# Substitutions in a minibinder against a YCII-related protein

The target is a YCII-related domain-containing protein from core chlorophytes.

Target sequence: MASAAAAPPPTKYFLLEYKYVPDILEKRGPFRAAHIEGAKKQAEAGKMVLGGAFGESPEGALFVFRDTTAEEVEKFVQADPYVQNGLVPSWKIKPYAVVVGPHA

Starting binder: SESEREELREAARIIREAEIEDMPDEDRALLNKFAYGNASNLSREELERLLRSLRRAARRFRERGDEEAAEAAMRIVRRVERALAF

Here is the predicted structure of the unmutated complex.
């Protein structure tokens, strides 16, 4: 009886980093609810482990995606009202190896 | 059209991944509005600024031998020129 099913494939993680415009706090208001809702849906689907802003202004955002592909992360970026409205000049998507913490 | 929008987004991805030299963040933001958002929300002045920046980017890609990125930049240039003609 054992459920000796094959080991699941390793979870794939991706790091998404946004760079924000310097006046992000002044400009984000009309788009913030939809931006946060999009991230929350990813988290509810088990696809986003962590999402937040960094720096004093803030300077950018960092998102850790899981169980997904670079293409799916790219779709999230392209649909993000922050990106669509010019608040995010640039971003990077990178494979991410988790070696410590509750998700290791 | 859907196909034209997909081609525009692919061109924008190509030049982003090739790493655009010396493009100010303000111009990068205009590119993202144009390629991923609603292009009609850019003013004539913003379109003209974006056009100058993309032409410069295409020239720099050619100078370093990146013909694919240069061609992608010029595809976006043609879309901006079309928007300005409207």
């Amino acid at each position: 009886m054992a459920s000796a099913a094959a080991a699941p494939p390793p979870t794939k993680y991706f790091l998404l980093e946004y760079k924000y415009v310097p006046d992000i706090l002044e400009k984000r208001g009309p788009f913030r609810a939809a931006h946060i809702e999009g991230a929350k849906k990813q988290a509810e689907a088990g696809k986003m482990v962590l999402g937040g802003a960094f720096g004093e202004s803030p300077e950018g955002a960092l998102f850790v995606f899981r169980d997904t592909t670079a293409e799916e992360v790219e779709k999230f970026v392209q649909a993000d009202p922050y990106v669509q409205n010019g608040l995010v000049p640039s971003w990077k998507i990178k494979p991410y190896a988790v070696v410590v913490g509750p998700h290791a | 059209s859907e196909s034209e929008r997909e081609e525009l987004r692919e061109a924008a991805r190509i030049i982003r991944e090739a790493e655009i030299e010396d493009m100010p963040d303000e111009d990068r933001a205009l590119l993202n509005k144009f390629a991923y958002g609603n292009a009609s929300n850019l003013s004539r002045e913003e379109l003209e600024r974006l056009l100058r920046s993309l032409r410069r980017a295409a020239r720099r890609f050619r100078e370093r031998g990146d013909e694919e990125a240069a061609e992608a930049a010029m595809r976006i240039v043609r879309r901006v020129e079309r928007a300005l003609a409207f």

Every structure and effect described here comes from computational prediction, and none has been confirmed by experiment.

## 1. Arg28Lys

Arg28, in the binder's second helix, rests against target Pro89. Does Arg28Lys make the modelled association less stable?

Prediction: No, stability is about the same. Lysine also lies against Pro89, suggesting that its flexible carbon chain can stand in for arginine's. The starting design remains the incumbent, the best design so far.

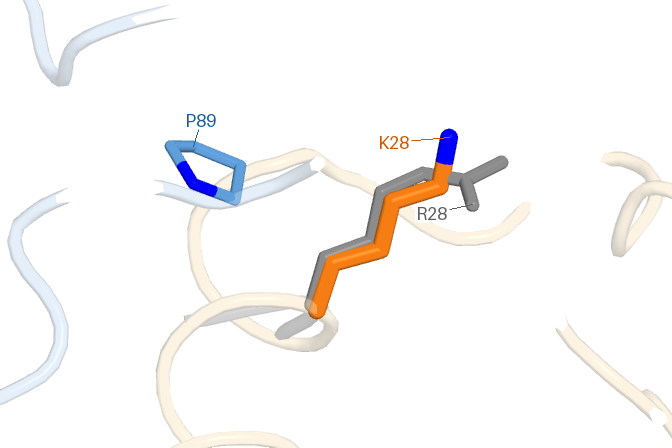
Arg28Lys beside Pro89, with the old side chain in gray, the new one in orange and target residues in blue. In every panel, a dashed line is a polar contact in that particular model; the discussion ignores those that don't recur across predictions.

## 2. Gly37Thr

Binder Gly37, in a loop just past helix 2, only grazes target Gln84. Might Gly37Thr make this a weaker binder in the model?

Prediction: Yes, much weaker, with no reliable placement on the target. Threonine's branched side chain may crowd the site, or the loop may need a backbone shape that glycine adopts more easily. Gly37 stays.

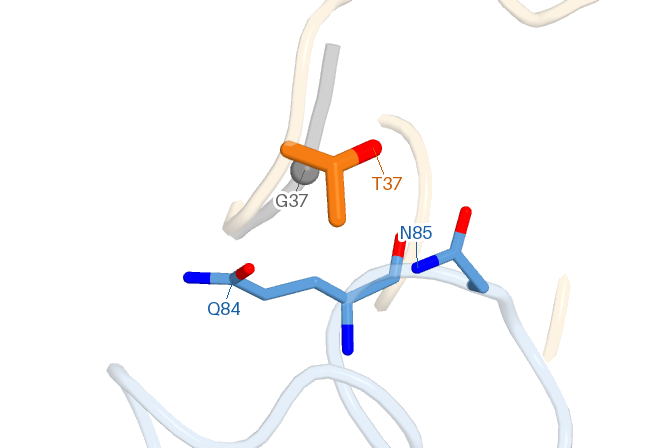
Gly37Thr laid onto the incumbent's pose, near target Gln84 and Asn85.

## 3. Arg9Phe/Lys33Glu

Binder Arg9 in helix 1 brushes target Gln78, while Lys33 in helix 2 sits against target Asn85 and Gly86. What is the expected affinity change for Arg9Phe/Lys33Glu?

Prediction: A large decrease, and the docking becomes uncertain. Reversing the charge at 33 could be unfavorable where a target helix ends, but the phenylalanine may also be responsible. Neither substitution is kept.

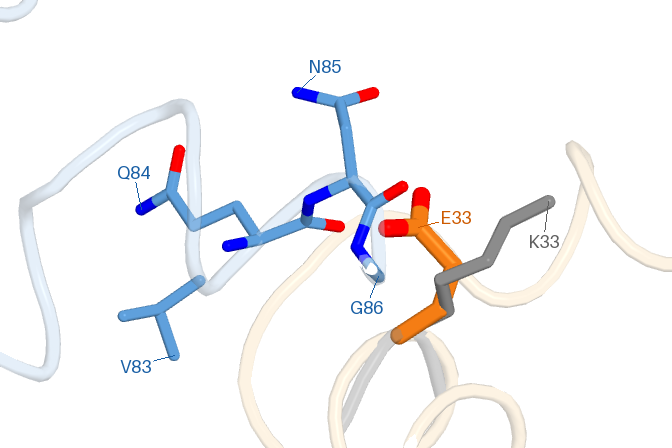
Lys33Glu laid onto the incumbent's pose, with target Val83, Gln84, Asn85 and Gly86.

## 4. Asp25Leu

Binder Asp25 in helix 2 touches target Lys19 and Pro89, forming a salt bridge with the lysine. What does Asp25Leu do to predicted binding?

Prediction: It severely impairs binding, leaving no dependable pose. Leucine is similar in size but cannot pair with Lys19, so the missing charge is the likely cause. Asp25 stays.

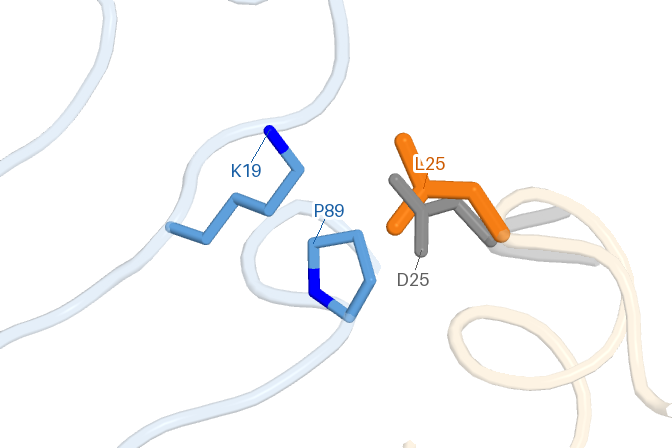
Asp25Leu with target Lys19 and Pro89.

## 5. Arg28Gln

Binder Arg28 leans on target Pro89. Does Arg28Gln destabilize the modelled complex?

Prediction: No, stability is much the same, and the incumbent stands. Neutral glutamine keeps the Pro89 contact, which suggests that a positive charge is dispensable here.

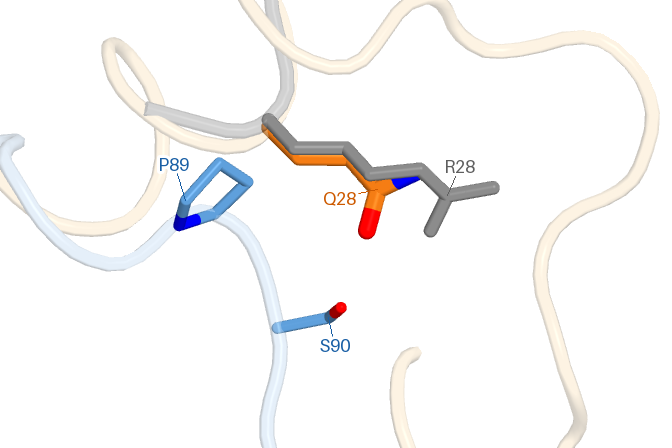
Arg28Gln with target Pro89 and Ser90.

## 6. Arg9Thr/Lys33Tyr

Binder Arg9 skims target Gln78, and Lys33 meets target Asn85 and Gly86. Would Arg9Thr/Lys33Tyr make a weaker binder in the model?

Prediction: Yes, far weaker, with no convincing arrangement of the two proteins. A rigid ring may fit poorly where lysine can bend, although the loss of Arg9 could matter too. Both substitutions are dropped.

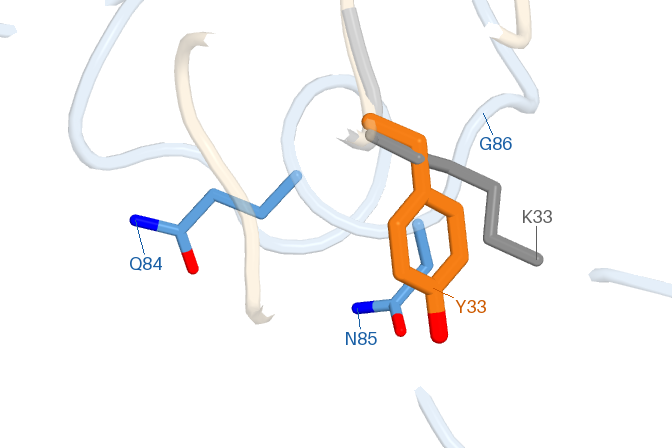
Lys33Tyr with target Gln84, Asn85 and Gly86.

## 7. Arg28Tyr

Target Pro89 is binder Arg28's partner. What affinity change is expected for Arg28Tyr?

Prediction: A decrease, so the incumbent stands. Tyrosine still touches Pro89, and the contacts alone do not explain the loss. Aromatic rings often pair well with proline, but this spot may prefer the flexibility shared by arginine, lysine and glutamine.

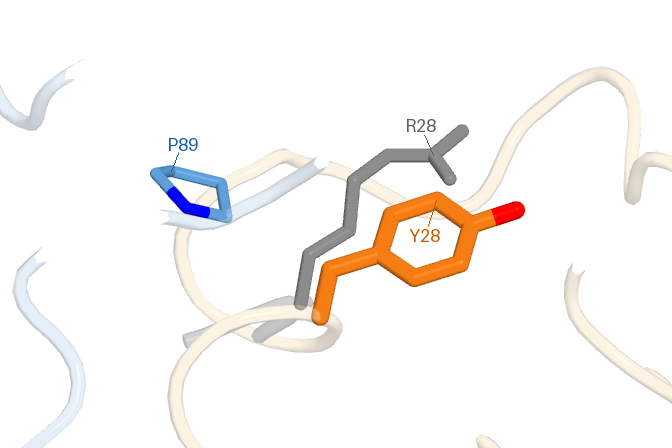
Arg28Tyr beside target Pro89.

## 8. Ile20Asn/Lys33Arg

Binder Ile20 lies in a loop with no lasting target contact, and Lys33 rests on target Asn85 and Gly86. How does Ile20Asn/Lys33Arg affect predicted binding?

Prediction: It enhances binding, and this variant becomes the incumbent. Arg33 keeps lysine's partners, Asn20 makes no stable contact, and binder Asn32 now reaches target Val83. Arginine's broad, charged tip may suit the polar end of the target helix, or asparagine may help the binder's loop. The two contributions cannot be separated.

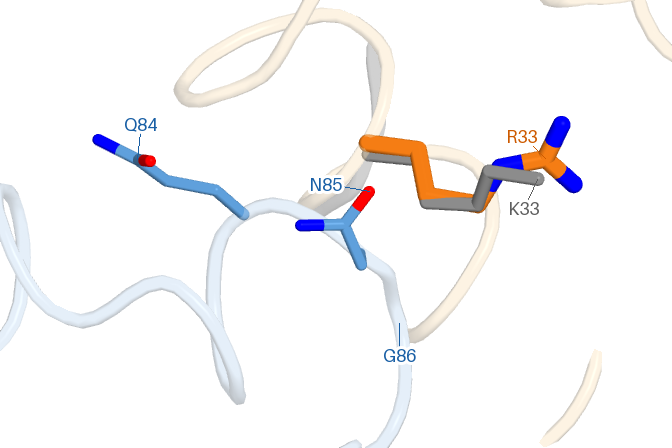
Lys33Arg with target Gln84, Asn85 and Gly86.

## 9. Arg9Gln/Arg33Ile

In the incumbent, Arg9 grazes target Gln78 and Arg33 lies against target Asn85 and Gly86. Does Arg9Gln/Arg33Ile make the modelled association less stable?

Prediction: Yes, it becomes less stable, and the variant is set aside. Both new residues keep their predecessors' partners. Short, nonpolar isoleucine may be a poor match for this polar patch, but either substitution could account for the decline.

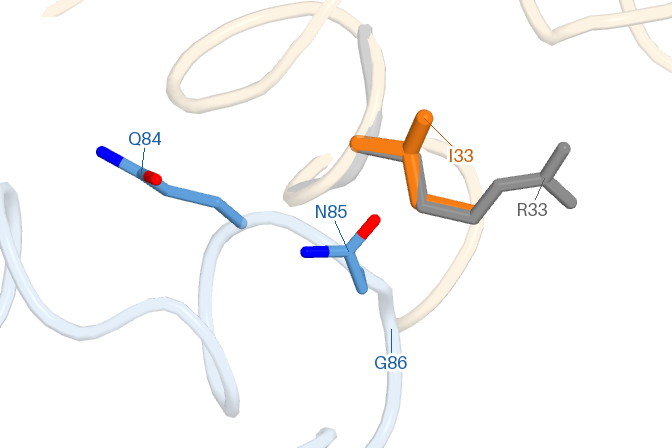
Arg33Ile with target Gln84, Asn85 and Gly86.

## 10. Arg82Ala

Binder Arg82, in helix 4, has no persistent contact with the target. Might Arg82Ala weaken predicted binding?

Prediction: Not weaker, just about equivalent. Alanine also stays clear of the target and suits a helix, which probably explains the tolerance. The incumbent keeps Arg82.

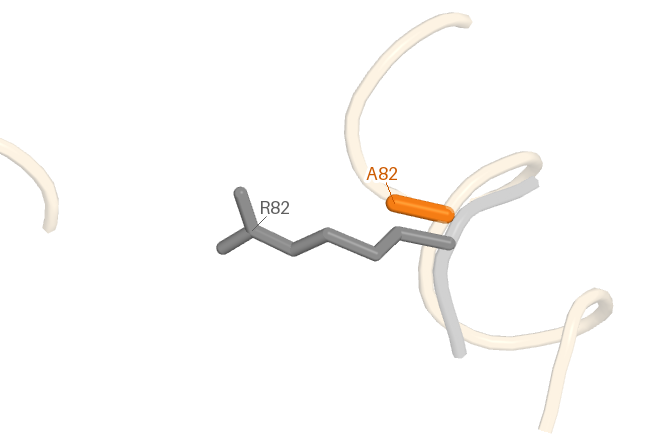
Arg82Ala, with no target residue near enough to draw.

## 11. Arg16Trp

Binder Arg16 in helix 1 forms a salt bridge with target Glu74 and lies against target Trp91. What is the expected affinity change for Arg16Trp?

Prediction: A large decrease, with the binder's position left in doubt. Tryptophan cannot supply the charge that pairs with Glu74, and its bulk may not fit beside Trp91. Arg16 stays.

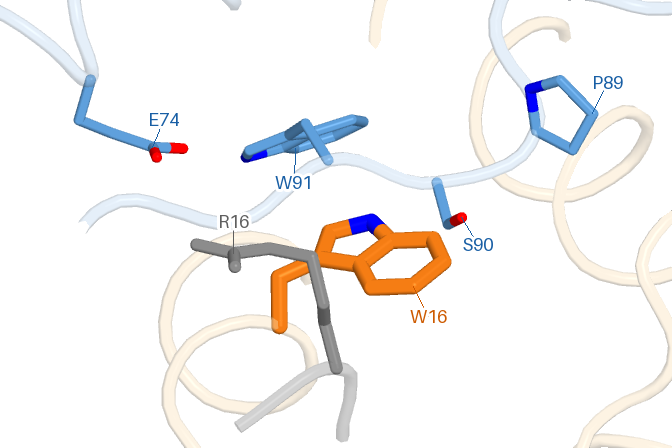
Arg16Trp with target Glu74, Pro89, Ser90 and Trp91.

## 12. Asp25Gln

Binder Asp25 pairs with target Lys19 and touches Pro89. What does Asp25Gln do to modelled binding?

Prediction: It greatly impairs binding and is discarded. Gln25 still touches Pro89 but loses Lys19 altogether, while the contact with target Val83 passes from binder Asn32 to Tyr36. Since polar glutamine and nonpolar leucine both fare badly, the negative charge appears to be what counts.

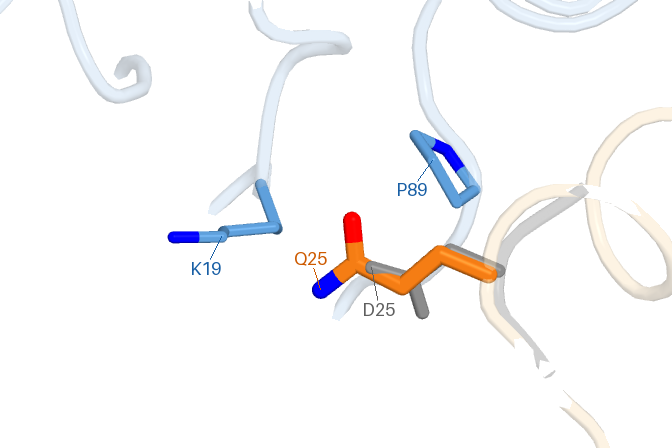
Asp25Gln with target Lys19 and Pro89.

## 13. Phe86Gln

Phe86, the binder's last residue, makes no regular contact with the target. Does Phe86Gln make the modelled association less stable?

Prediction: No, it becomes more stable, and this variant is the new incumbent. Gln86 has no steady target partner either, and binder Asn32 loses its contact with target Val83, so the contacts do not explain the gain. A polar residue may simply suit the chain's end better.

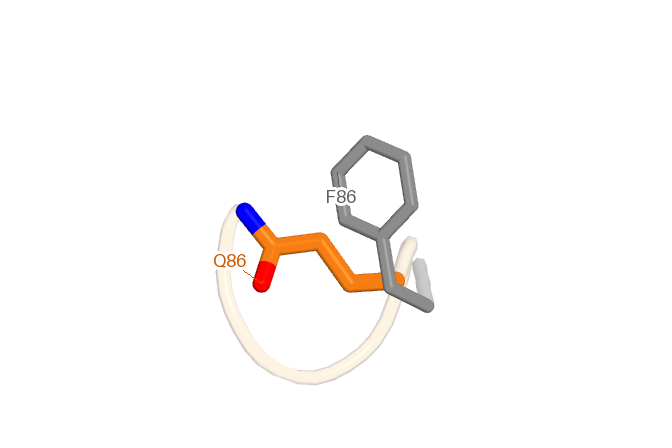
Phe86Gln, with no target residue close enough to show.

## 14. Arg16Gly/Gly37Glu

In this incumbent's model, Arg16 rests on target Trp91 without a steady salt bridge, and Gly37 just reaches target Gln84. Would Arg16Gly/Gly37Glu give a weaker predicted binder?

Prediction: Yes, much weaker, with no trustworthy pose. Glycine at 16 removes the side chain that meets Trp91 and may loosen helix 1, while glutamate at 37 could disturb the loop, as threonine may do. Either might be enough, and neither is kept.

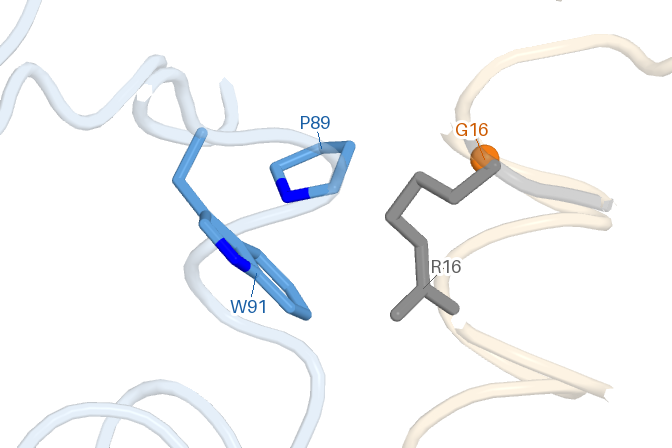
Arg16Gly laid onto the incumbent's pose, near target Pro89 and Trp91.

## 15. Arg16Lys/Arg28Val

Binder Arg16 touches target Trp91, and Arg28 touches target Pro89. What affinity change is expected for Arg16Lys/Arg28Val?

Prediction: A large decrease, without a settled binding position. Lysine keeps the charge at 16 but lacks arginine's flat tip for lying against a ring, while valine at 28 is short and less suited to a helix. Their effects cannot be told apart, and the incumbent stands.

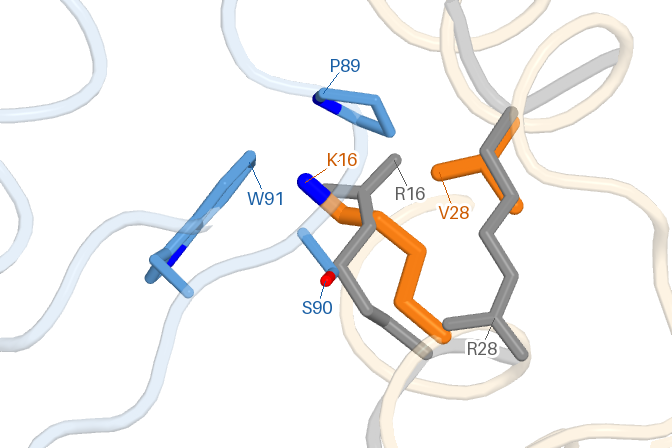
Arg16Lys/Arg28Val laid onto the incumbent's pose, with target Pro89, Ser90 and Trp91.

## 16. Arg33His

Binder Arg33 sits against target Asn85 and Gly86. How does Arg33His affect predicted binding?

Prediction: It impairs binding, so Arg33 stays. Histidine touches Gln84 and Asn85 but no longer Gly86. Binder Ala29 gains target Pro89 and Tyr36 gains target Val83, yet these additions do not compensate. As the only substitution made alone at 33, this is the clearest sign that a long, positively charged side chain suits the position.

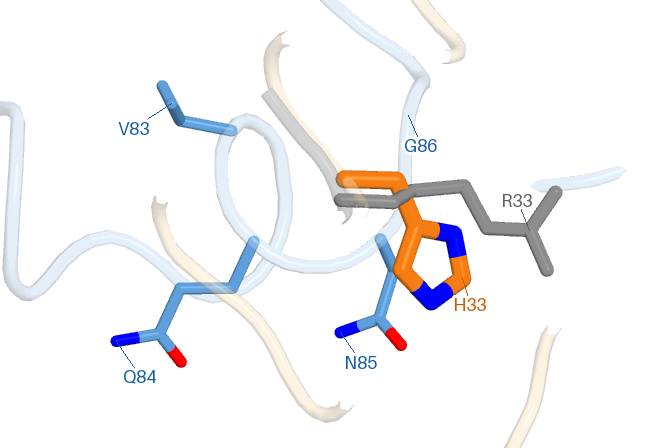
Arg33His with target Val83, Gln84, Asn85 and Gly86.

## 17. Arg28Lys

Binder Arg28 still lies on target Pro89, now in an incumbent carrying Ile20Asn/Lys33Arg/Phe86Gln. Does Arg28Lys make this modelled association less stable?

Prediction: No, it becomes more stable, and the variant takes over as incumbent. Lysine keeps the same Pro89 contact, which leaves the gain unexplained. The substitution is neutral in the starting design, so its benefit may depend on the other changes or reflect variation between predictions.

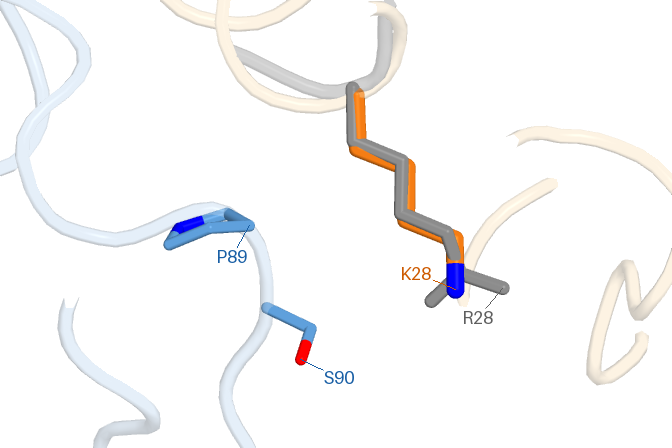
Arg28Lys with target Pro89 and Ser90.

## 18. Arg16Tyr

In the incumbent, Arg16 again bridges to target Glu74 while resting on Trp91. Might Arg16Tyr make a weaker binder in the model?

Prediction: Yes, far weaker, and no credible pose emerges. As with tryptophan, an uncharged ring seems unable to replace a side chain that serves both Glu74 and Trp91. Arg16 stays.

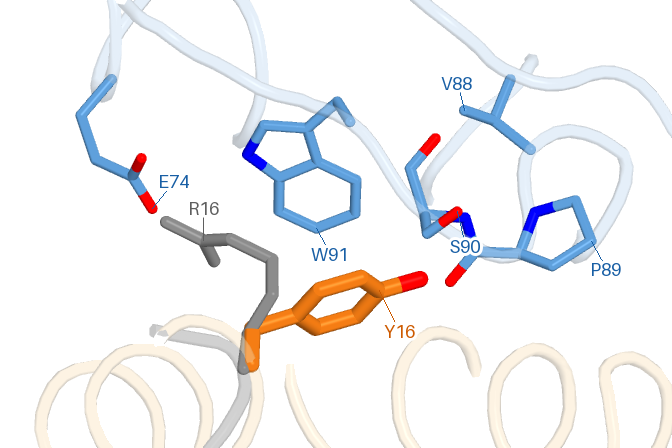
Arg16Tyr laid onto the incumbent's pose, with target Glu74, Val88, Pro89, Ser90 and Trp91.

## The best design and what the target favors

The best design is variant 17, which carries Ile20Asn/Arg28Lys/Lys33Arg/Phe86Gln. It is predicted to bind far better than the starting design, and its interface is modelled with confidence.

Final binder: SESEREELREAARIIREAENEDMPDEDKALLNRFAYGNASNLSREELERLLRSLRRAARRFRERGDEEAAEAAMRIVRRVERALAQ

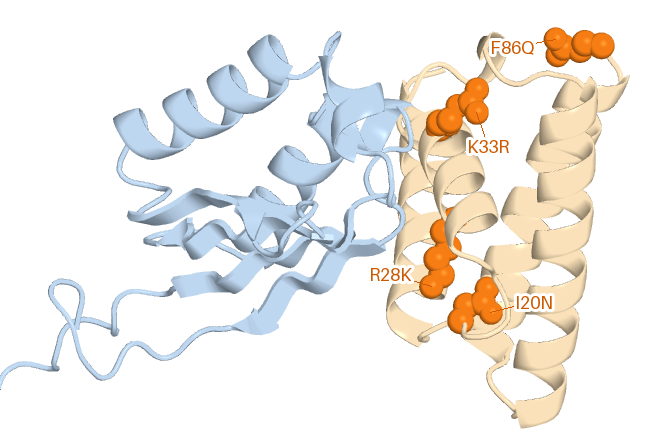
The whole final complex, with the target in pale blue, the binder in pale orange and the side chains that differ from the start as orange spheres.

The predictions favor a binder that lays helix 2 along the target's stretch from Val83 to Trp91, with a charged partner for each of target Lys19 and Glu74. Binder Asp25 supplies the negative charge for Lys19. Arg16 supplies the positive charge for Glu74 and also rests on Trp91.

Against target Pro89, position 28 does best with lysine and accepts arginine or glutamine, all flexible side chains. Against target Asn85 and Gly86, position 33 appears to favor a long, basic one, with arginine in the best design.

Three other binder residues complete the interface but are never varied, so their preferences are untested. Ala29 meets target Gly86. Asn32 hydrogen-bonds to the backbone of target Val88 and Pro89 and touches Trp91. Tyr36 lies against target Gln78, Val83, Gln84 and Trp91.

The predictions argue against neutralizing Asp25, placing rings at 16, 28 or 33, and replacing Gly37. Away from the interface, they favor glutamine over phenylalanine at the binder's last position, so residues that do not touch the target are also worth exploring.